Target, a histidine kinase domain-containing protein from Nitrosopumilales: MPTADVKISCDPIRMTLVFTNLLTNAIDAINGSGAISVKVKQTKNKIIIDFENSGPTIPQDIMEKIFDPLFTTKSNGTGLGLPTCKKIVRQHNGDISVKNNPTTFTIELPQ

Starting binder, a nanobody: DVQLVESGGGLVQPGGSLRLSCAASESISSSDINAWYRQGPGEQRELVAVIFLRDKIIYADSVKGRFTISRDNAKNMVYLLMSNLRPEDTAVYYCNRIFIGPWGQGTQVTVSS

Modelled complex:
């Protein structure tokens, strides 16, 4: 790689696909009524991005499976499922997780 | 790397209006994410508005009905029209394509009587 060899801590194109998927999921989750919040926190060694929405909680029985590539859910129309988002985030040495109350997808990326 | 330069901030009284501008060094396409964020003292940087895919738009609940995001791909510009400003809107405002940086210097908006 050139140095022009940019040591890319993140591939912007692939991460844009992840962020687009999460934003679309949030829009779909609130279904025309509700609130979406995205917050960015930086520490010395990582960036943390929370994608929060006021939509329905994720059923407990699928919480651990939602990122599993063998668990088939239809993609949300962006062409990506959550397993693909996890793959991309992991390729950037990051992690993606989810919690309820409120529904929040969190991406952690190293700096 | 795309360079993004924010401008248009200033001091304004409550109820006033400002238009923020974001100049991009590279072409903007309808498939890009373009977002405005703000950060108040001691706060996390929070999304104000985002436009992505063709023309899907998200506004933070606190600014719905008062702020309008738009972009002009021919001019490589993203705008945030802010109206009916409140003291709570006081913050440094940043534009960004991908949430994670690089961040510009931002533009200060101060709403005070």
């Amino acid at each position: 790689m050139p140095t022009a060899d940019v040591k890319i801590s993140c591939d912007p194109i692939r991460m844009t696909l992840v962020f687009t998927n999460l934003l679309t999921n949030a829009i779909d989750a609130i279904n025309g009524s509700g609130a979406i919040s995205v917050k960015v926190k930086q520490t010395k060694n990582k960036i943390i991005i929370d994608f929060e929405n006021s939509g329905p909680t994720i059923p407990q029985d699928i919480m651990e499976k939602i990122f599993d590539p063998l668990f088939t859910t239809k993609s949300n129309g962006t062409g990506l499922g959550l397993p693909t988002c996890k793959k991309i985030v992991r390729q950037h040495n990051g992690d993606i997780s989810v919690k309820n109350n409120p529904t929040t997808f969190t991406i952690e990326l190293p700096q | 790397d795309v360079q993004l330069v924010e401008s248009g901030g200033g001091l304004v009284q409550p109820g006033g209006s400002l238009r923020l501008s974001c100049a991009a060094s590279e072409s903007i396409s309808s498939s890009d994410i373009n977002a405005w964020y703000r950060q108040g003292p001691g706060e996390q940087r929070e999304l104000v508005a985002v436009i992505f895919l063709r023309d899907k738009i998200i506004y933070a609940d606190s600014v719905k009905g008062r702020f309008t995001i738009s972009r002009d791909n021919a001019k490589n510009m993203v705008y945030l029209l802010m109206s009916n400003l409140r003291p709570e809107d006081t913050a440094v405002y940043y534009c960004n394509r991908i949430f994670i940086g690089p961040w510009g210097q931002g533009t200060q908006v101060t709403v005070s009587s």

The site is a largely hydrophobic surface where a helix lies beside a sheet. The nanobody's CDRs cover target helix residues T16, F19, T20, L23 and I27, and CDR3 reaches target strand residues I47, I49 and L109. Framework residues R45 and L47 form backbone hydrogen bonds with the target's V40 and V38.

Every structure and every effect on binding here is a computed prediction, with nothing measured. Numbering is sequential along each chain, not by an antibody scheme. All replacements are in the binder, and each mutant is made from and compared with the best design so far, the incumbent.

## Mutant 1: I58V

I58, in CDR2, rests on target L23, I27 and I36. Shortening it to valine is predicted to be tolerated, with no real gain, so the starting design stays the incumbent. V58 keeps I27 and I36 but loses L23, a contact that seems dispensable here.

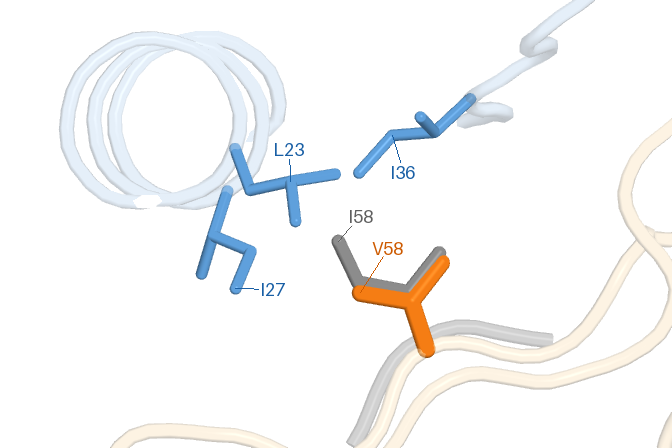
I58V beside target L23, I27 and I36, with the old side chain gray, the new one orange and target residues blue. In every panel, a dashed line is a polar contact in that particular model; the text goes by what most predictions agree on, which may be fewer bonds.

## Mutant 2: V50N and I58V

I58V is now paired with V50N, at another CDR2 residue touching target L23. The modelled interaction gets much weaker, and no reliable pose emerges. Since I58V alone is tolerated, suspicion falls on the asparagine, whose amide probably finds no hydrogen-bond partner against leucine.

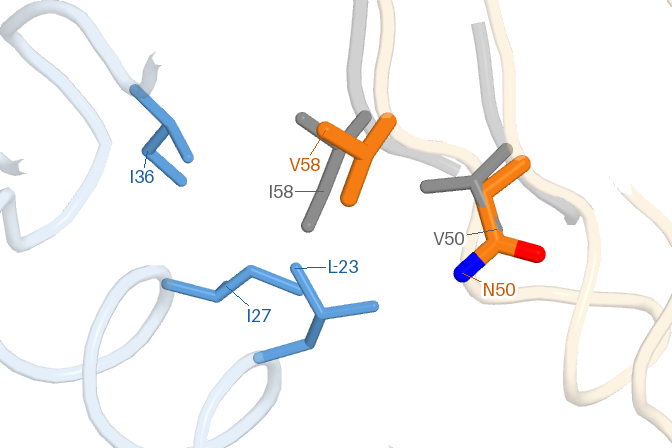
V50N and I58V near target L23, I27 and I36.

## Mutant 3: I33V and I98H

I33 in CDR1 touches target T16 and F19, and I98 in CDR3 also lies against F19. The mutant scores about level with the incumbent and is not adopted. Both positions lose F19, and CDR2 loses some packing, but H98 forms a hydrogen bond to target T16 that may compensate.

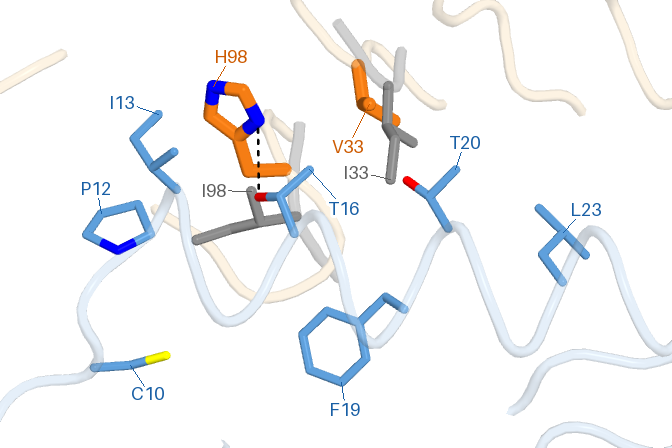
I33V and I98H with target residues including T16 and F19.

## Mutant 4: F52L and F99Y

F52 in CDR2 covers target L23 and I27, while F99 in CDR3 meets target F19. Together the replacements are predicted to be damaging. L52 trades I27 for target T20, and Y99 moves to target P12 and M15. Binder L53, I58 and K64 also lose contacts, which suggests that the whole nanobody shifts.

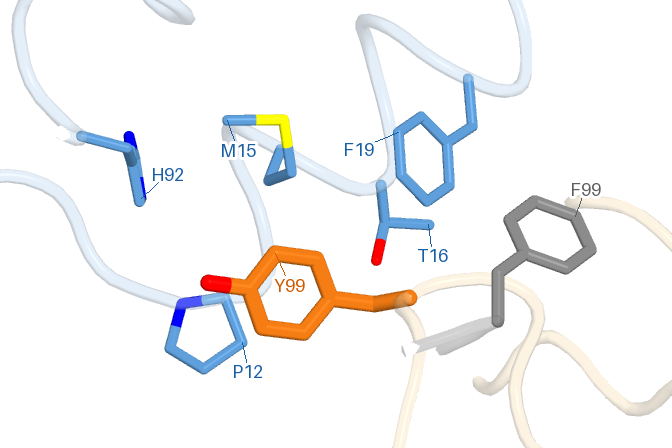
F99Y near target P12, M15, T16 and F19, with the old binder laid onto the new pose.

## Mutant 5: F52W and F99Y

F99Y, at the ring touching target F19, now accompanies a tryptophan in place of F52, over target L23 and I27. This combination scores far below the incumbent, and the binder cannot be placed with confidence. Both side chains grow and gain a polar group, so either could be responsible.

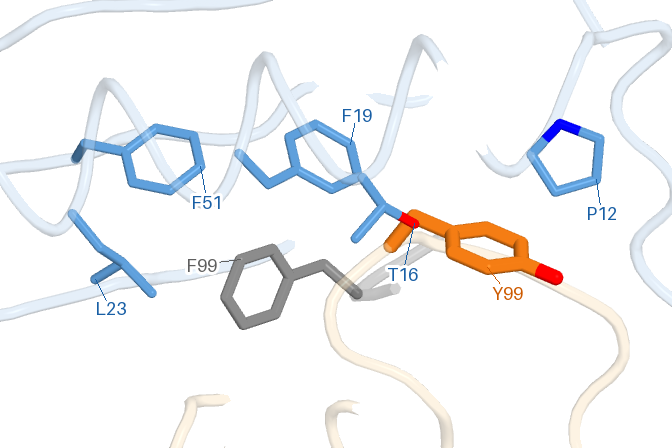
F99Y with target residues including P12, F19 and F51.

## Mutant 6: K56I and I98W

K56 in CDR2 lies along target I27, and I98 against target F19. The pair is predicted to be severely damaging, leaving no trustworthy pose. Tryptophan may crowd the helix, or lysine may suit position 56 better than a branched hydrocarbon does; the effects cannot be separated.

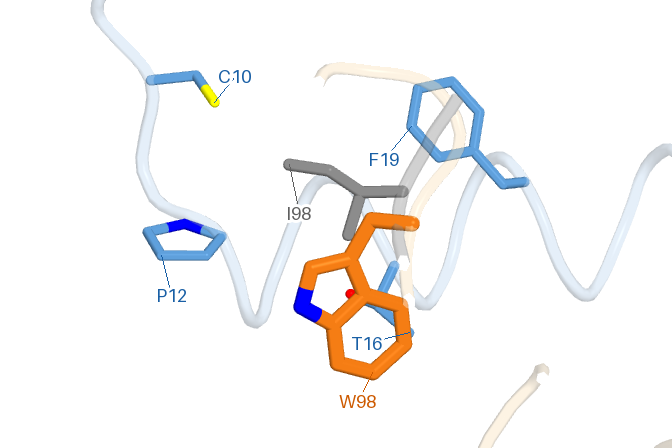
I98W near target C10, P12, T16 and F19.

## Mutant 7: F52S and I98V

Both side chains shrink: F52, on target L23 and I27, and I98, on target F19. The modelled interaction weakens sharply and the pose becomes uncertain. A polar serine would cover the hydrophobic helix poorly, although the shorter V98 may share the blame.

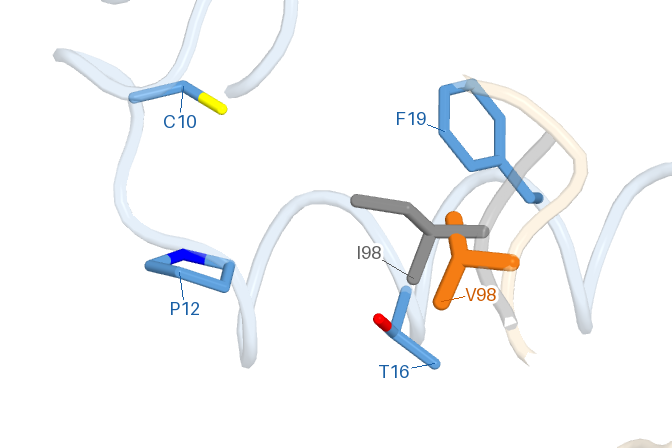
I98V near target C10, P12, T16 and F19.

## Mutant 8: I33V

Here I33, which touches target T16 and F19, is shortened on its own. The mutant scores below the incumbent. V33 keeps T16 but no longer reaches F19, so isoleucine's extra carbon appears useful. This also supports the idea that H98 offsets a loss in mutant 3.

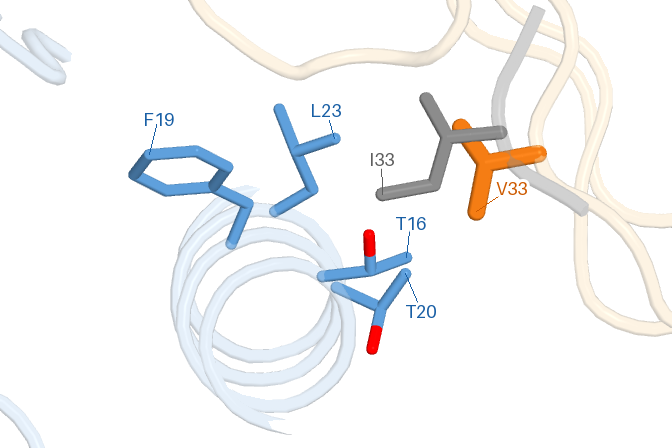
I33V beside target T16, F19, T20 and L23.

## Mutant 9: I100W

I100 in CDR3 sits among target F19, I47, I49 and L109, between helix and sheet. With tryptophan there, the modelled interaction gets far weaker, and no dependable pose remains. The rigid indole is probably too large for the recess.

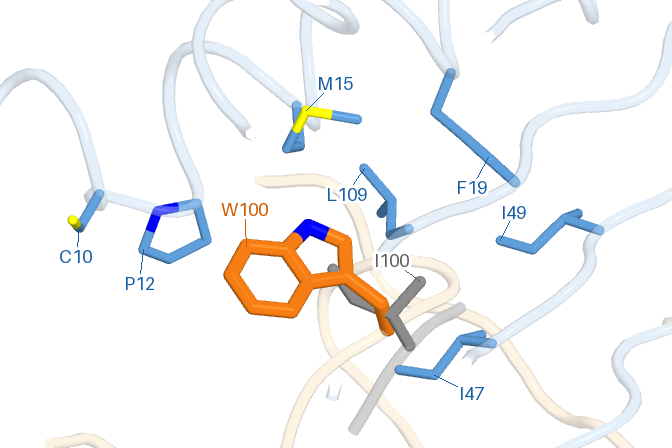
I100W among target residues including F19, I47, I49 and L109.

## Mutant 10: F52Y

Tyrosine adds just a hydroxyl to F52, the ring on target L23 and I27. The replacement is predicted to be strongly damaging. Y52 touches the same residues, so the contacts do not explain the drop. One possibility is that the hydroxyl gives up water without finding a partner.

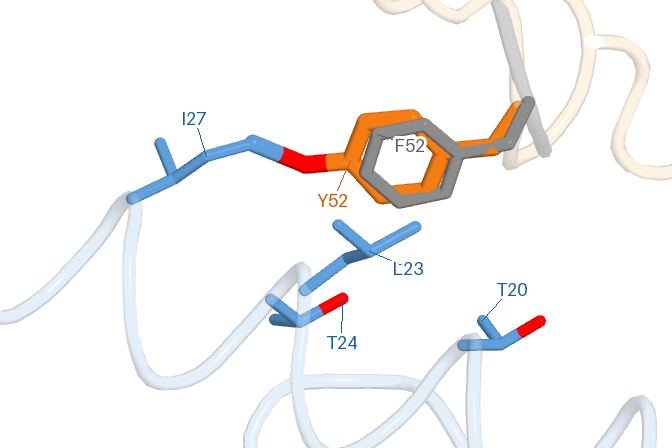
F52Y beside target T20, L23, T24 and I27.

## Mutant 11: F99Y

The same hydroxyl is added to F99, next to target F19, with nothing else changed. This mutant scores far below the incumbent and has no convincing pose. A larger, more polar ring seems ill suited to these hydrophobic surroundings. F99Y could therefore account for mutant 5, though why the damage is milder alongside F52L in mutant 4 is unclear.

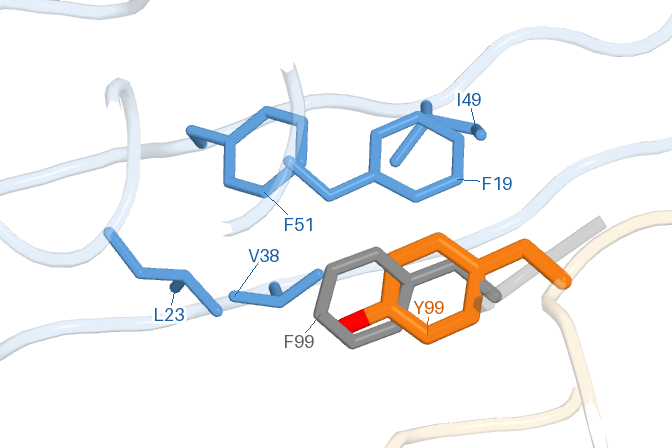
F99Y among target F19, L23, V38, I49 and F51.

## Mutant 12: I33T and F52Q

Polar residues replace I33, on target T16 and F19, and F52, on target L23 and I27. The modelled interaction becomes much weaker, with no reliable placement. Lost hydrophobic cover on the helix is the likely cause, but neither replacement is isolated.

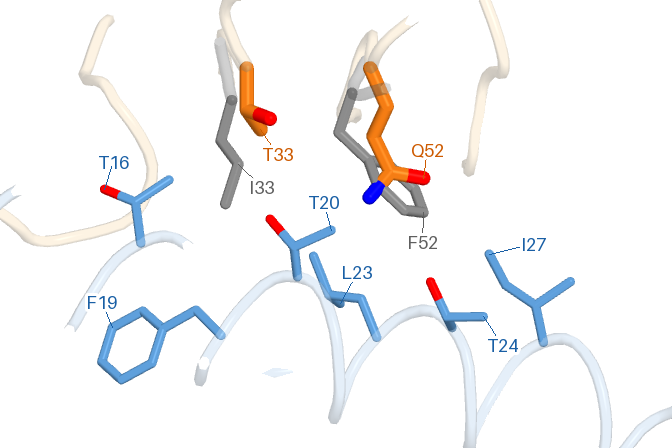
I33T and F52Q along target T16, F19, T20, L23, T24 and I27.

## Mutant 13: S30D

S30, in CDR1, makes no steady contact with the target. Aspartate here is predicted to be advantageous, and the mutant becomes the incumbent. D30 makes no steady contact either, and binder I100 loses target L109, so the contacts offer no explanation. An effect on loop shape or overall charge is conceivable.

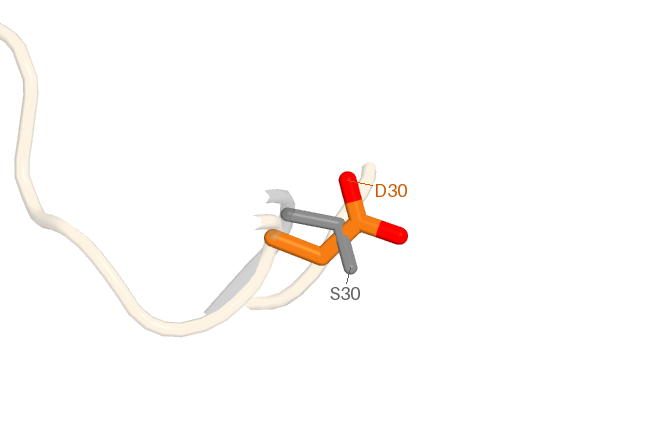
S30D, with no target residue close enough to draw.

## Mutant 14: Y59N

Y59 in CDR2 only grazes target I36. With asparagine, the design scores below the S30D incumbent. N59 has no steady target contact. So small a loss hardly explains the result, and the ring may instead help support the nanobody's own structure.

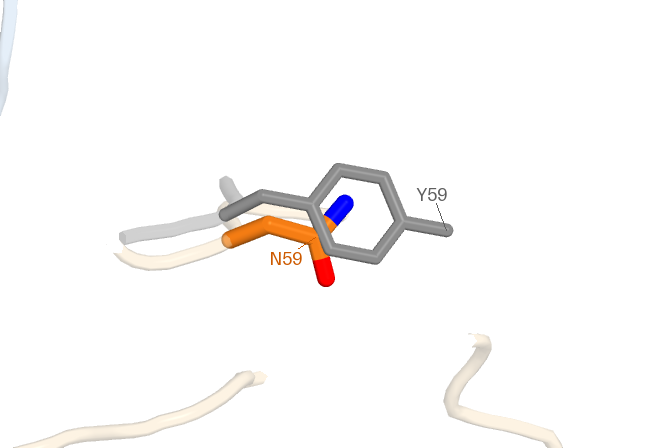
Y59N, with no target residue near enough to show.

## Mutant 15: I100Q

In the incumbent, I100 lies against target M15 and F19. Glutamine is predicted to be very damaging, and the pose is no longer credible. Its amide is probably costly to bury. Taken with I100W, this suggests that the recess selects for both modest size and nonpolar character.

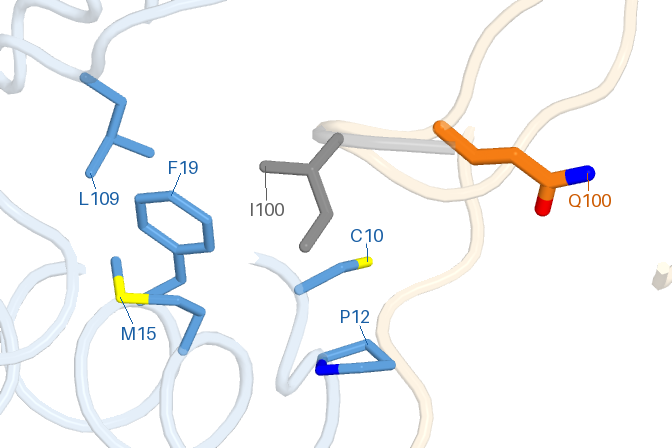
I100Q near target C10, P12, M15, F19 and L109.

## Mutant 16: I58V and G101M

I58, on target L23, I27 and I36, is shortened again, while CDR3's G101, which has no steady contact, becomes methionine. The modelled interaction gets stronger, and both replacements join S30D in the incumbent.

V58 keeps the same partners, and M101 reaches target P12. Binder I98 gains target M15, while binder F99 loses target F51. Because I58V is neutral in the starting background, the added hydrophobic contact from methionine is the likelier source of the gain, though G101M is not tested alone.

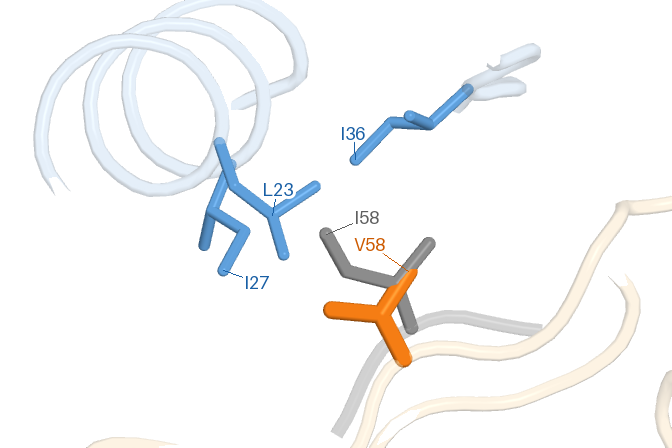
I58V beside target L23, I27 and I36.

## Mutant 17: F52L and I98F

F52 now touches target T20, L23 and I27, and I98 touches target P12, M15, T16 and F19. The double mutant scores below the incumbent. L52 gives up I27, F98 merely brushes F19, and binder I33, L53 and K64 lose contacts. The flat ring may fit the helix less well than isoleucine, but F52L could also contribute.

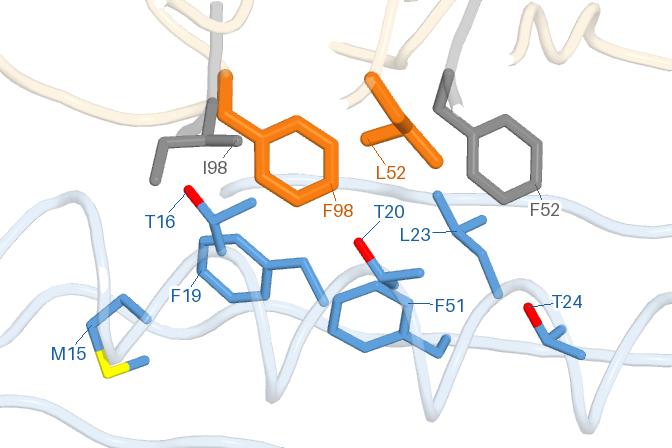
F52L and I98F with target residues including M15, F19, T20 and L23.

## Mutant 18: F52V and F99A

Small nonpolar side chains replace F52, on target T20, L23 and I27, and F99, on target F19, V40 and I49. The pair is predicted to be advantageous and is carried forward.

V52 keeps T20 and L23, and A99 keeps F19 and V40. Binder K56 gains target I27, and binder I100 gains target I47 and L109. Removing bulk may let CDR3 settle deeper between helix and sheet. Neither replacement can be credited alone, but the two rings are evidently not essential in this background.

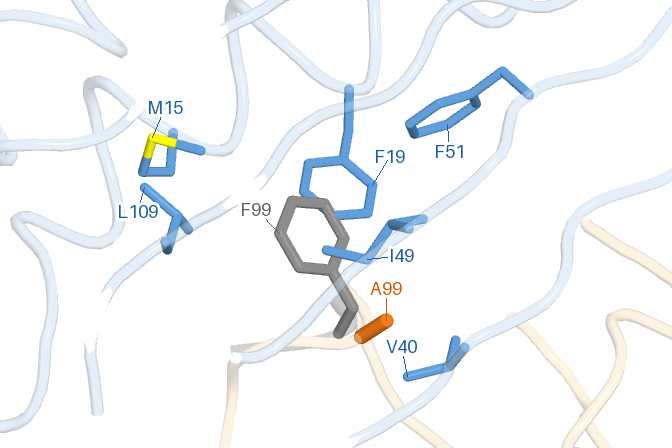
F99A among target M15, F19, V40, I49, F51 and L109.

## What this target wants

Mutant 18 is the best design overall. It carries S30D, F52V, I58V, F99A and G101M, and its confidently modelled interface scores far above the start.

Final binder: DVQLVESGGGLVQPGGSLRLSCAASESISDSDINAWYRQGPGEQRELVAVIVLRDKIVYADSVKGRFTISRDNAKNMVYLLMSNLRPEDTAVYYCNRIAIMPWGQGTQVTVSS

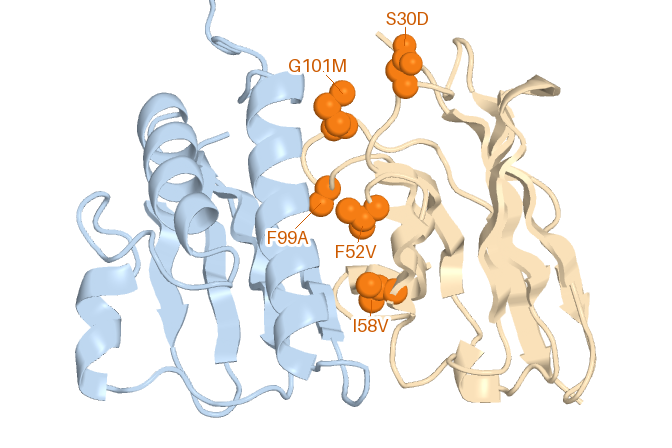
The final complex, with the target pale blue, the binder pale orange and side chains that differ from the start as orange spheres.

The predictions favor aliphatic side chains along the target helix, with the backbone pairing of binder R45 and L47 to the target strand retained. Binder position 33 does best as isoleucine, reaching target F19. Isoleucine also suits 98, against target M15, T16 and F19, although histidine is tolerated alongside V33. Position 100 needs a medium-sized nonpolar residue for the recess by target M15, I47 and L109, and methionine at 101 extends the interface to target P12.

In CDR2, the predictions favor nonpolar residues at 50 and 52, with either valine or isoleucine at 58. Valine at 52 and alanine at 99 are favored as a pair. At the periphery, D30 and Y59 are preferred for reasons the contacts leave open.

The predictions argue against tyrosine at 52 or 99 and against tryptophan or glutamine at 100. Less certainly, since the evidence comes from double mutants, they also disfavor asparagine at 50, other polar residues at 33 or 52, and large aromatics at 98.